Side-chain edits in an antibody Fv against a UbiD family decarboxylase

A helical phenylalanine near the C-terminus marked the binding site on the target, a bacterial UbiD family decarboxylase; the rest of the site spread over helices, strands and charged loops. The binder was an antibody Fv, numbered here sequentially along each chain. All structures and changes in binding were computed, and none was confirmed by measurement.

Target sequence: MNYIEELKDVIRHLHGVEATHLESVPVTEKFRGKTIWDGVVEVFELKGHPQSNRMYAWAHETDDPQGKRQHVTVLHSHPVTSPQTAVRAAIIQEFRTLDTAEET

Starting design and first lead: VH: QVQLVQSGAEVKKPGSSVKVSCKASGYDFELYYINWVRQAPGQGLEYLGIIAPFFDTTNYNEKFKGRVTITADKSTSTAYMELSSLRSEDTAVYYCAREPIRFFNIKDEKYVWGQGTMVTVSS VL: DVVMTQSPLSLPVTLGQPASISCRSSQSLVDINGHQHLYWFQQRPGQSPRRLIYQGSDRDSGVPDRFSGSGSGTDFTLKISRVEAEDVGVYYCMQTFVHPRTFGQGTKLEIK

Computed backbone of the complex, before any changes:
Amino acid sequence: MNYIEELKDVIRHLHGVEATHLESVPVTEKFRGKTIWDGVVEVFELKGHPQSNRMYAWAHETDDPQGKRQHVTVLHSHPVTSPQTAVRAAIIQEFRTLDTAEET
Amino acid sequence: QVQLVQSGAEVKKPGSSVKVSCKASGYDFELYYINWVRQAPGQGLEYLGIIAPFFDTTNYNEKFKGRVTITADKSTSTAYMELSSLRSEDTAVYYCAREPIRFFNIKDEKYVWGQGTMVTVSS
Amino acid sequence: DVVMTQSPLSLPVTLGQPASISCRSSQSLVDINGHQHLYWFQQRPGQSPRRLIYQGSDRDSGVPDRFSGSGSGTDFTLKISRVEAEDVGVYYCMQTFVHPRTFGQGTKLEIK
């Protein structure tokens, strides 16, 4: 199964909708001057999703002997409006698992 | 080879503090969380907190708020957990554990544990 | 805190037979993108824990395929299709969705 078809299957499995591939967009994201993400974001049009008609997705290789990839999907919904902001949202979500007290 | 090597066993008196070290090797220290977990004798696992060295960010279990401090020294690839105001119920094996930060697109996604550090609190 | 409830707490199993361990969370562990924030760990007697499963169903590298994870939202299951002697130990689920991360009580698997 090719990469784009794999991502479509992931979207169908996780979100219950059909996706059509629109484009591939290179993205670089930095934090404090260091590159923390550099890759290609795949952009999809969605049919039947109750919240949005667009989704961003990508996957990366792992060292799994079966060649398993890790997949990320991000819905096009404010504040996510582009491939760049989709990557930022995934990074920000990771930070939110490090729940910090709202005390300065 | 990825390793987390923890400091040796400690015997402490109530009211004192303990600082357990966790020396990482064989991987890029900044790309991974370090979790801290403890296990009292014959009991289950209890979560203490986490550090993300790349972001200089920590989070603690509220049960231990004010008593636990987690830090990292990037130059030595070493994480530390300090528990203060020790009580007898703090007697446990303390573990550090490596967890990948998923958005870094890391190929090595293994969750790796240190060997554990026994901390005994007794009069 | 999210409460993780495991059942059974003790699980005697005959060698070669299947085993099933349940973990239930006090709230959904599924994020808006459909990812399930749950890990399964195995702790053999006298050893440090080892992660078996992440994201509810994804097997770690080097974990035998007789281990599988499933579930949705609040109910998760770890299955061992054919129990082997080396599977003796305590199994823990842990949620990674909200802080603090919390473990289930553990399930002790024993060979009858």

1. The first trial combined heavy-chain F to L at position 104 with light-chain H to V at position 35. F104 had rested against target I36, while H35 had only grazed target L14, H71, V72 and T73. With these edits in place, the target was predicted to be engaged worse than by the starting design, which remained the lead. No reliable model of the complex emerged, and the loss could not be assigned to either edit.

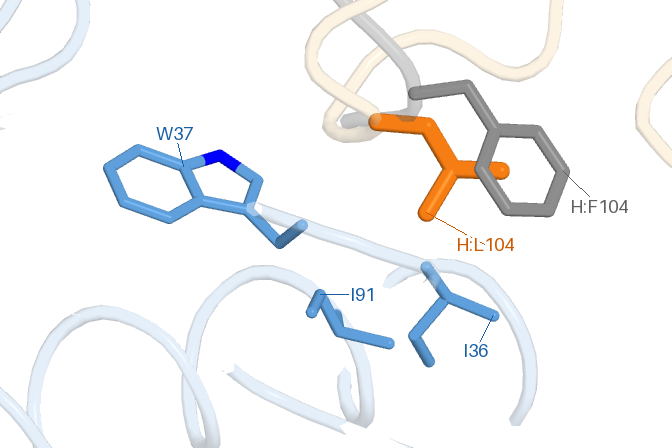
Heavy-chain F to L at position 104, with the old side chain in gray, the new one in orange, and target I36, W37 and I91 in blue. Here and below, any dashes link polar atoms that lie close in one sampled model; only those that persist from model to model count as bonds in the text.

2. Heavy-chain P to L at position 100 replaced a CDR-H3 proline that had no persistent contact with the target. Calculations indicated that the edit disfavored complex formation, and it was dropped. The bound arrangement was uncertain, so contacts offered no explanation, although proline restricts the backbone and may have helped shape the loop.

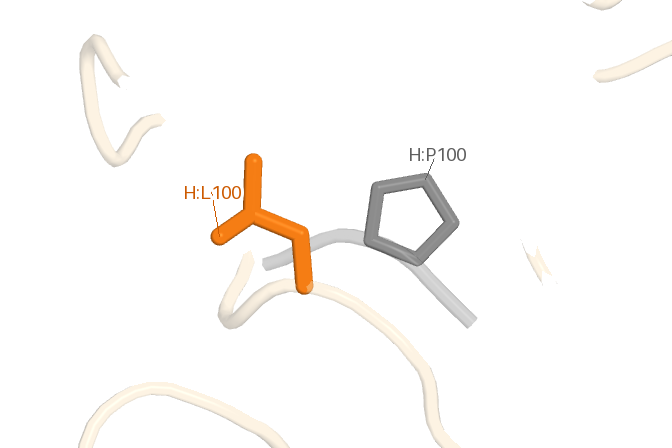
Heavy-chain P to L at position 100, with no target residue near enough to be drawn.

3. Heavy-chain N to I at position 105 altered a CDR-H3 residue that had lain against target H60. For this variant, predicted affinity declined, and the current lead was kept. The complex could not be modelled with confidence. Isoleucine branches close to the backbone, which may have been awkward at this point in the loop.

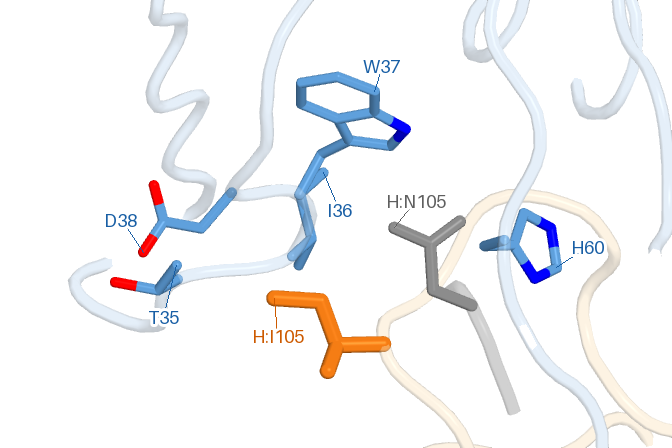
Heavy-chain N to I at position 105, near target I36, W37, D38 and H60.

4. Heavy-chain T to K at position 57 changed a CDR-H2 residue that had touched target T100. Carrying this edit, the binder was improved in predicted binding and became the current lead. K57 formed a salt bridge with target D99, suggesting that a long, positive side chain suited this acidic spot. The binder also shifted, which may have contributed: heavy-chain R102 gained a salt bridge with target E94, while heavy-chain Y33 and I50 left target L98.

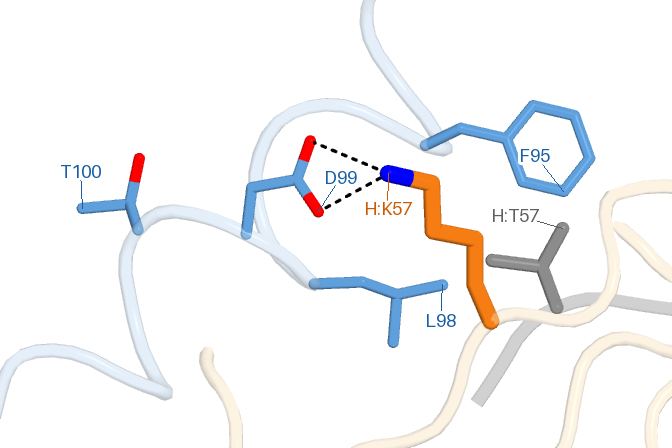
Heavy-chain T to K at position 57, near target F95, L98, D99 and T100.

5. Light-chain G to F at position 34 added a ring in CDR-L1, where glycine had only brushed target L14. The predicted direction of binding was downward, and glycine was retained. F34 reached target H15, but the binder moved, and among other rearrangements heavy-chain D28 lost its salt bridge with target K34. Making room for the ring probably cost more than its contact returned.

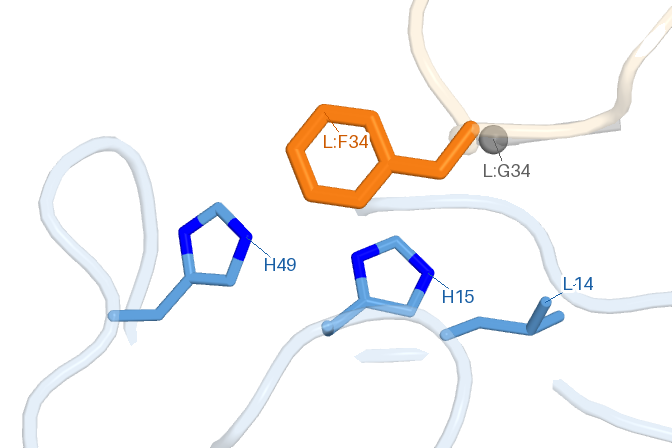
Light-chain G to F at position 34, near target L14, H15 and H49, with the old binder laid onto the new pose.

6. Heavy-chain F to I at position 54 replaced a CDR-H2 residue that had leaned on target F31 and hydrogen-bonded through its backbone to target R32. With isoleucine in place, the target was predicted to be engaged better, and the edit was carried forward. I54 kept the F31 contact without the hydrogen bond, and heavy-chain K107 gained a backbone hydrogen bond with target D63. A smaller hydrophobic group may have let the neighboring loops settle more comfortably.

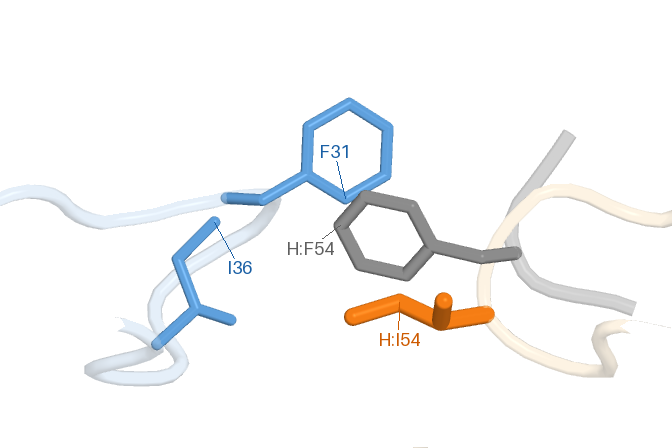
Heavy-chain F to I at position 54, beside target F31 and I36.

7. Heavy-chain I to Y at position 54 exchanged the isoleucine lying against target F31 for an aromatic residue. Calculations indicated that the edit strongly disfavored complex formation, so I54 stayed. No dependable pose was obtained. The order of preference, isoleucine over both phenylalanine and tyrosine, suggested limited room, and the hydroxyl may have added a penalty for burying a polar group.

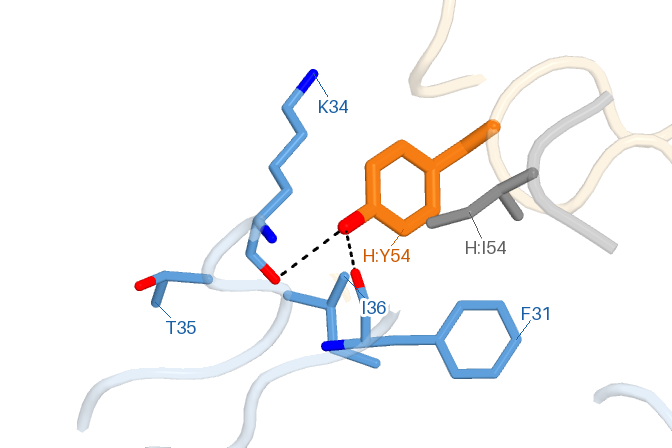
Heavy-chain I to Y at position 54, near target F31, K34, T35 and I36.

8. This trial paired light-chain N to S at position 33 with light-chain Y to I at position 54. N33, in CDR-L1, had contacted target H71 and V72 and hydrogen-bonded to target T73; the framework residue Y54 had hydrogen-bonded to target D64. Predicted affinity declined, and neither edit was kept. S33 merely skimmed target L14 and H71, and light-chain I54 made no lasting contact. The lost hydrogen bonds were a likely cause, but the share of each edit was unresolved.

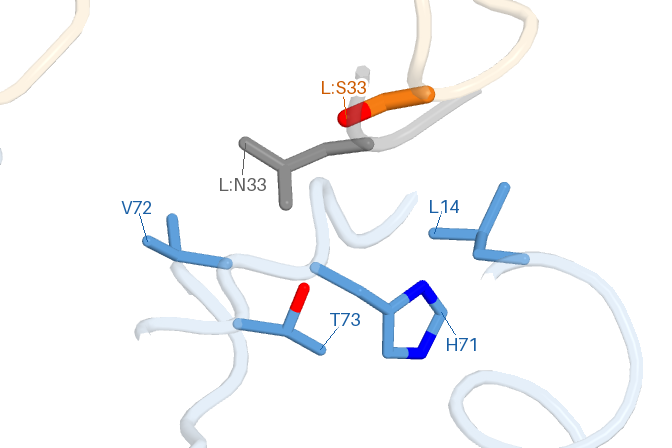
Light-chain N to S at position 33, near target L14, H71, V72 and T73.

9. Heavy-chain E to F at position 30 was tested with heavy-chain K to Y at position 110. E30, in CDR-H1, had formed a salt bridge with target K34, and K110, in CDR-H3, had lightly touched target D63. Carrying both edits, the binder was impaired in predicted binding, and the current lead stood. F30 lay against target F31, R32 and K34, while Y110 stayed marginal and heavy-chain K107 lost its bond to D63. The added packing may not have repaid the lost polar interactions, though neither edit was tested alone.

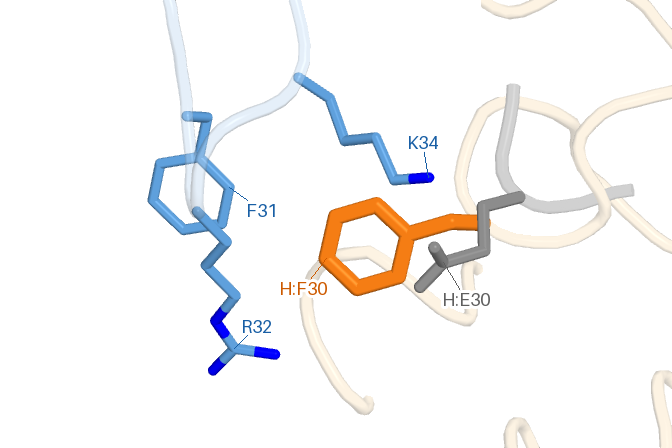
Heavy-chain E to F at position 30, beside target F31, R32 and K34.

10. Heavy-chain N to H at position 105 came with light-chain R to T at position 59, in CDR-L2. N105 had contacted target W37 and H60 and hydrogen-bonded to the backbone of target D38; R59 had grazed target D64 and Q66. Predicted binding showed no clear movement either way, and the pair was not adopted. H105 hydrogen-bonded with target I36, W37 and D38, and the T59 backbone with D64. Losses elsewhere, including the bond from heavy-chain K107 to target D63, may have offset these gains.

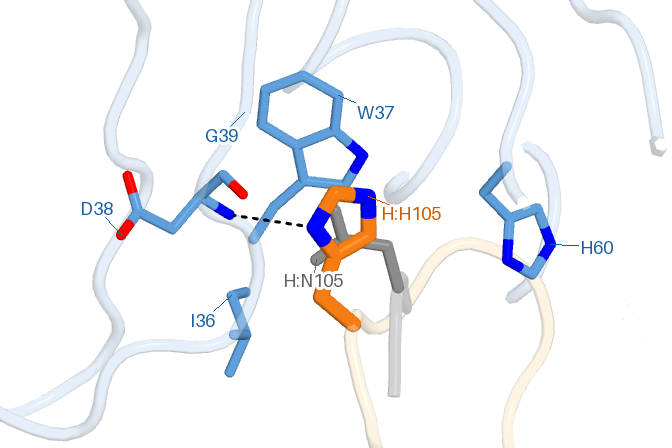
Heavy-chain N to H at position 105, near target I36, W37, D38 and H60.

11. Heavy-chain F to A at position 103 removed a CDR-H3 ring that had sat against target V72, A90, I91 and E94. With alanine in place, the target was predicted to be engaged better, and this variant became the current lead. A103 still touched I91 and E94, and heavy-chain L31 reached target I36, but heavy-chain R102 lost its salt bridge with E94. The contacts did not readily explain the gain; the ring may have been crowded against the target helix.

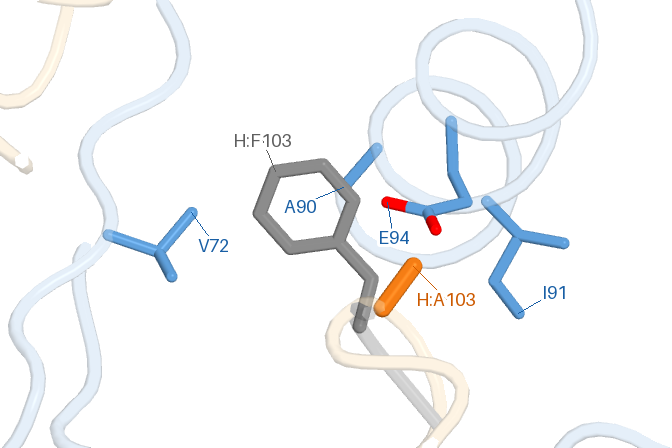
Heavy-chain F to A at position 103, facing target V72, A90, I91 and E94.

12. Light-chain H to M at position 99 changed a CDR-L3 residue that had rested on target T97 and L98. Calculations indicated that the edit was roughly neutral toward complex formation, and histidine was retained. M99 touched only L98, which heavy-chain Y33 and I50 now also contacted. Packing around that leucine appeared to have been redistributed without net benefit.

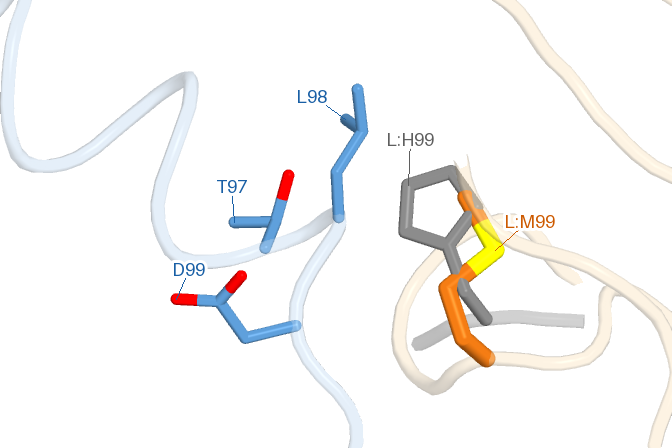
Light-chain H to M at position 99, beside target T97, L98 and D99.

13. Light-chain N to V at position 33 replaced the asparagine that had touched target V72 and hydrogen-bonded to the backbone and side chain of target T73. For this variant, predicted affinity declined, and the edit was set aside. V33 lay against target L14 instead. As with serine in trial 8, the bonds to T73 disappeared, suggesting that the position needed both the reach and the polarity of the amide.

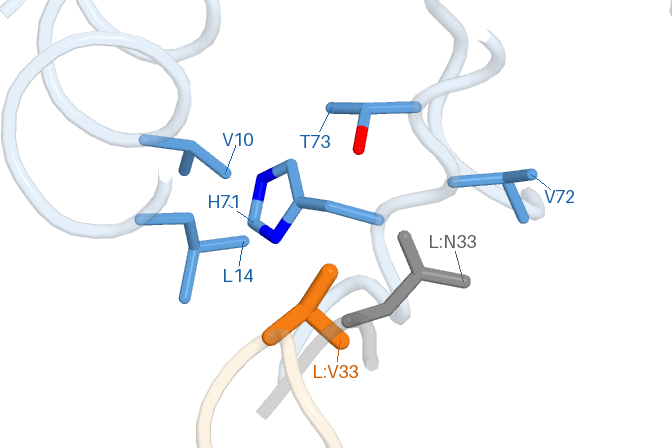
Light-chain N to V at position 33, near target L14, H71, V72 and T73.

14. Heavy-chain E to S at position 109 shortened a CDR-H3 residue that had hydrogen-bonded to target H60 and Q70. Carrying serine, the binder was essentially unchanged in predicted binding, and the current lead was kept. S109 touched target T62 and gave up those bonds. They may have been worth little overall, since a glutamate pays to shed water on entering an interface.

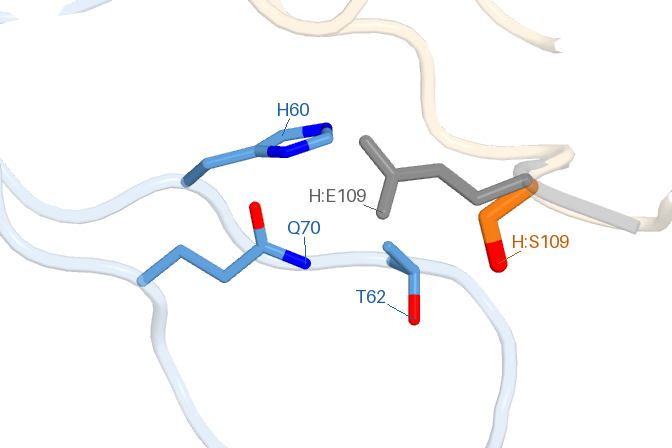
Heavy-chain E to S at position 109, near target H60, T62 and Q70.

15. Heavy-chain E to N at position 109 was combined with light-chain H to Y at position 35. E109 had bonded to target H60 and Q70, while H35, in CDR-L1, had touched Q70 and hydrogen-bonded to the backbone of target H71. The predicted direction of binding was upward, and both edits entered the current lead. N109 lay against target T62 and Y35 against Q70, without the former hydrogen bonds, and heavy-chain Y33 gained packing with target E94 and L98. A closer overall fit may have helped, but neither edit could be credited alone.

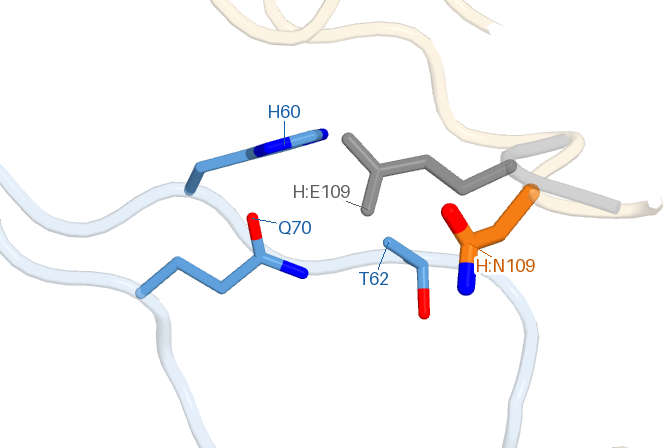
Heavy-chain E to N at position 109, near target H60, T62 and Q70.

16. Heavy-chain N to L at position 105 placed a nonpolar side chain where asparagine had contacted target W37 and H60. Predicted affinity held steady, and asparagine stayed. L105 touched the same residues. Alongside trials 3 and 10, which used earlier leads, this suggested that shape mattered more than polarity: asparagine, histidine and leucine all branch farther from the backbone than isoleucine.

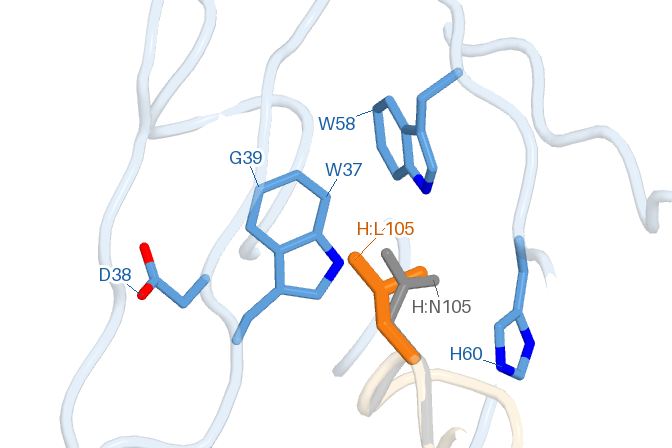
Heavy-chain N to L at position 105, near target W37, D38, W58 and H60.

17. Light-chain D to K at position 58 reversed the charge of a CDR-L2 residue that had formed a salt bridge with target K68 and hydrogen-bonded to its backbone. Carrying this edit, the binder was impaired in predicted binding, and aspartate was retained. K58 still touched K68, but the polar interactions were gone. Replacing an attractive charge pair with neighboring positive charges was the likely reason.

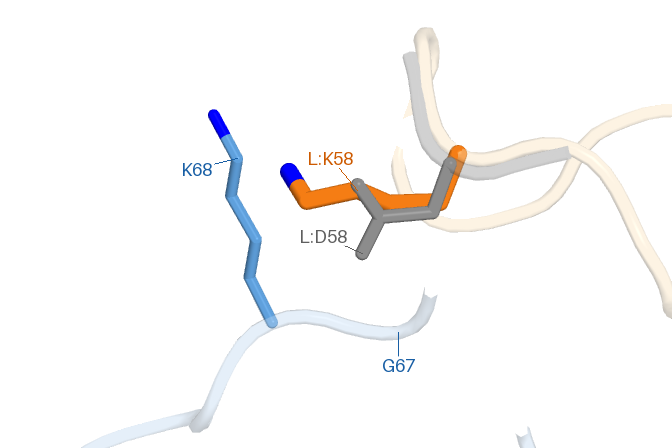
Light-chain D to K at position 58, beside target G67 and K68.

The best design overall came from trial 15 and was predicted to bind far better than the start. It carried heavy-chain F to I at position 54, T to K at position 57, F to A at position 103 and E to N at position 109, together with light-chain H to Y at position 35.

Final design: VH: QVQLVQSGAEVKKPGSSVKVSCKASGYDFELYYINWVRQAPGQGLEYLGIIAPIFDKTNYNEKFKGRVTITADKSTSTAYMELSSLRSEDTAVYYCAREPIRAFNIKDNKYVWGQGTMVTVSS VL: DVVMTQSPLSLPVTLGQPASISCRSSQSLVDINGYQHLYWFQQRPGQSPRRLIYQGSDRDSGVPDRFSGSGSGTDFTLKISRVEAEDVGVYYCMQTFVHPRTFGQGTKLEIK

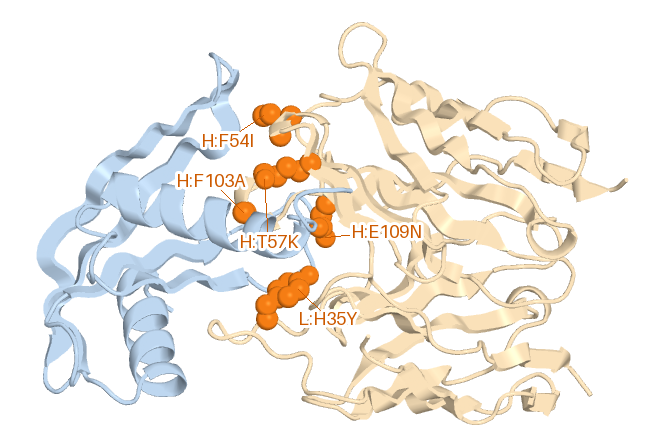
The whole final complex, with the target in pale blue, the binder in pale orange and the side chains that differ from the start as orange spheres.

Taken together, the predictions favored a binder that covered the target's hydrophobic patch without excess bulk. In the confidently modelled final complex, heavy-chain Y33, F55, I101 and F104 lay across the surface formed by target F31, I36, I91, F95 and L98. Beside them, smaller nonpolar residues were preferred to rings: isoleucine at heavy-chain position 54, against target F31, and alanine at heavy-chain position 103, against the helix bearing target I91 and E94.

Around that patch, the predictions favored complementary charges and a well-placed amide. These were lysine at heavy-chain position 57 for target D99, aspartate at light-chain position 58 for target K68, asparagine at light-chain position 33 for target T73 and, less certainly, glutamate at heavy-chain position 30 for target K34. Heavy-chain N109 and light-chain Y35 were favored as a pair near target T62 and Q70. Heavy-chain position 105 tolerated leucine, and light-chain position 99 tolerated methionine.

The predictions weighed most heavily against tyrosine at heavy-chain position 54. They also disfavored leucine in place of heavy-chain P100, isoleucine at heavy-chain position 105, valine at light-chain position 33, a large ring at light-chain position 34 and a positive charge at light-chain position 58.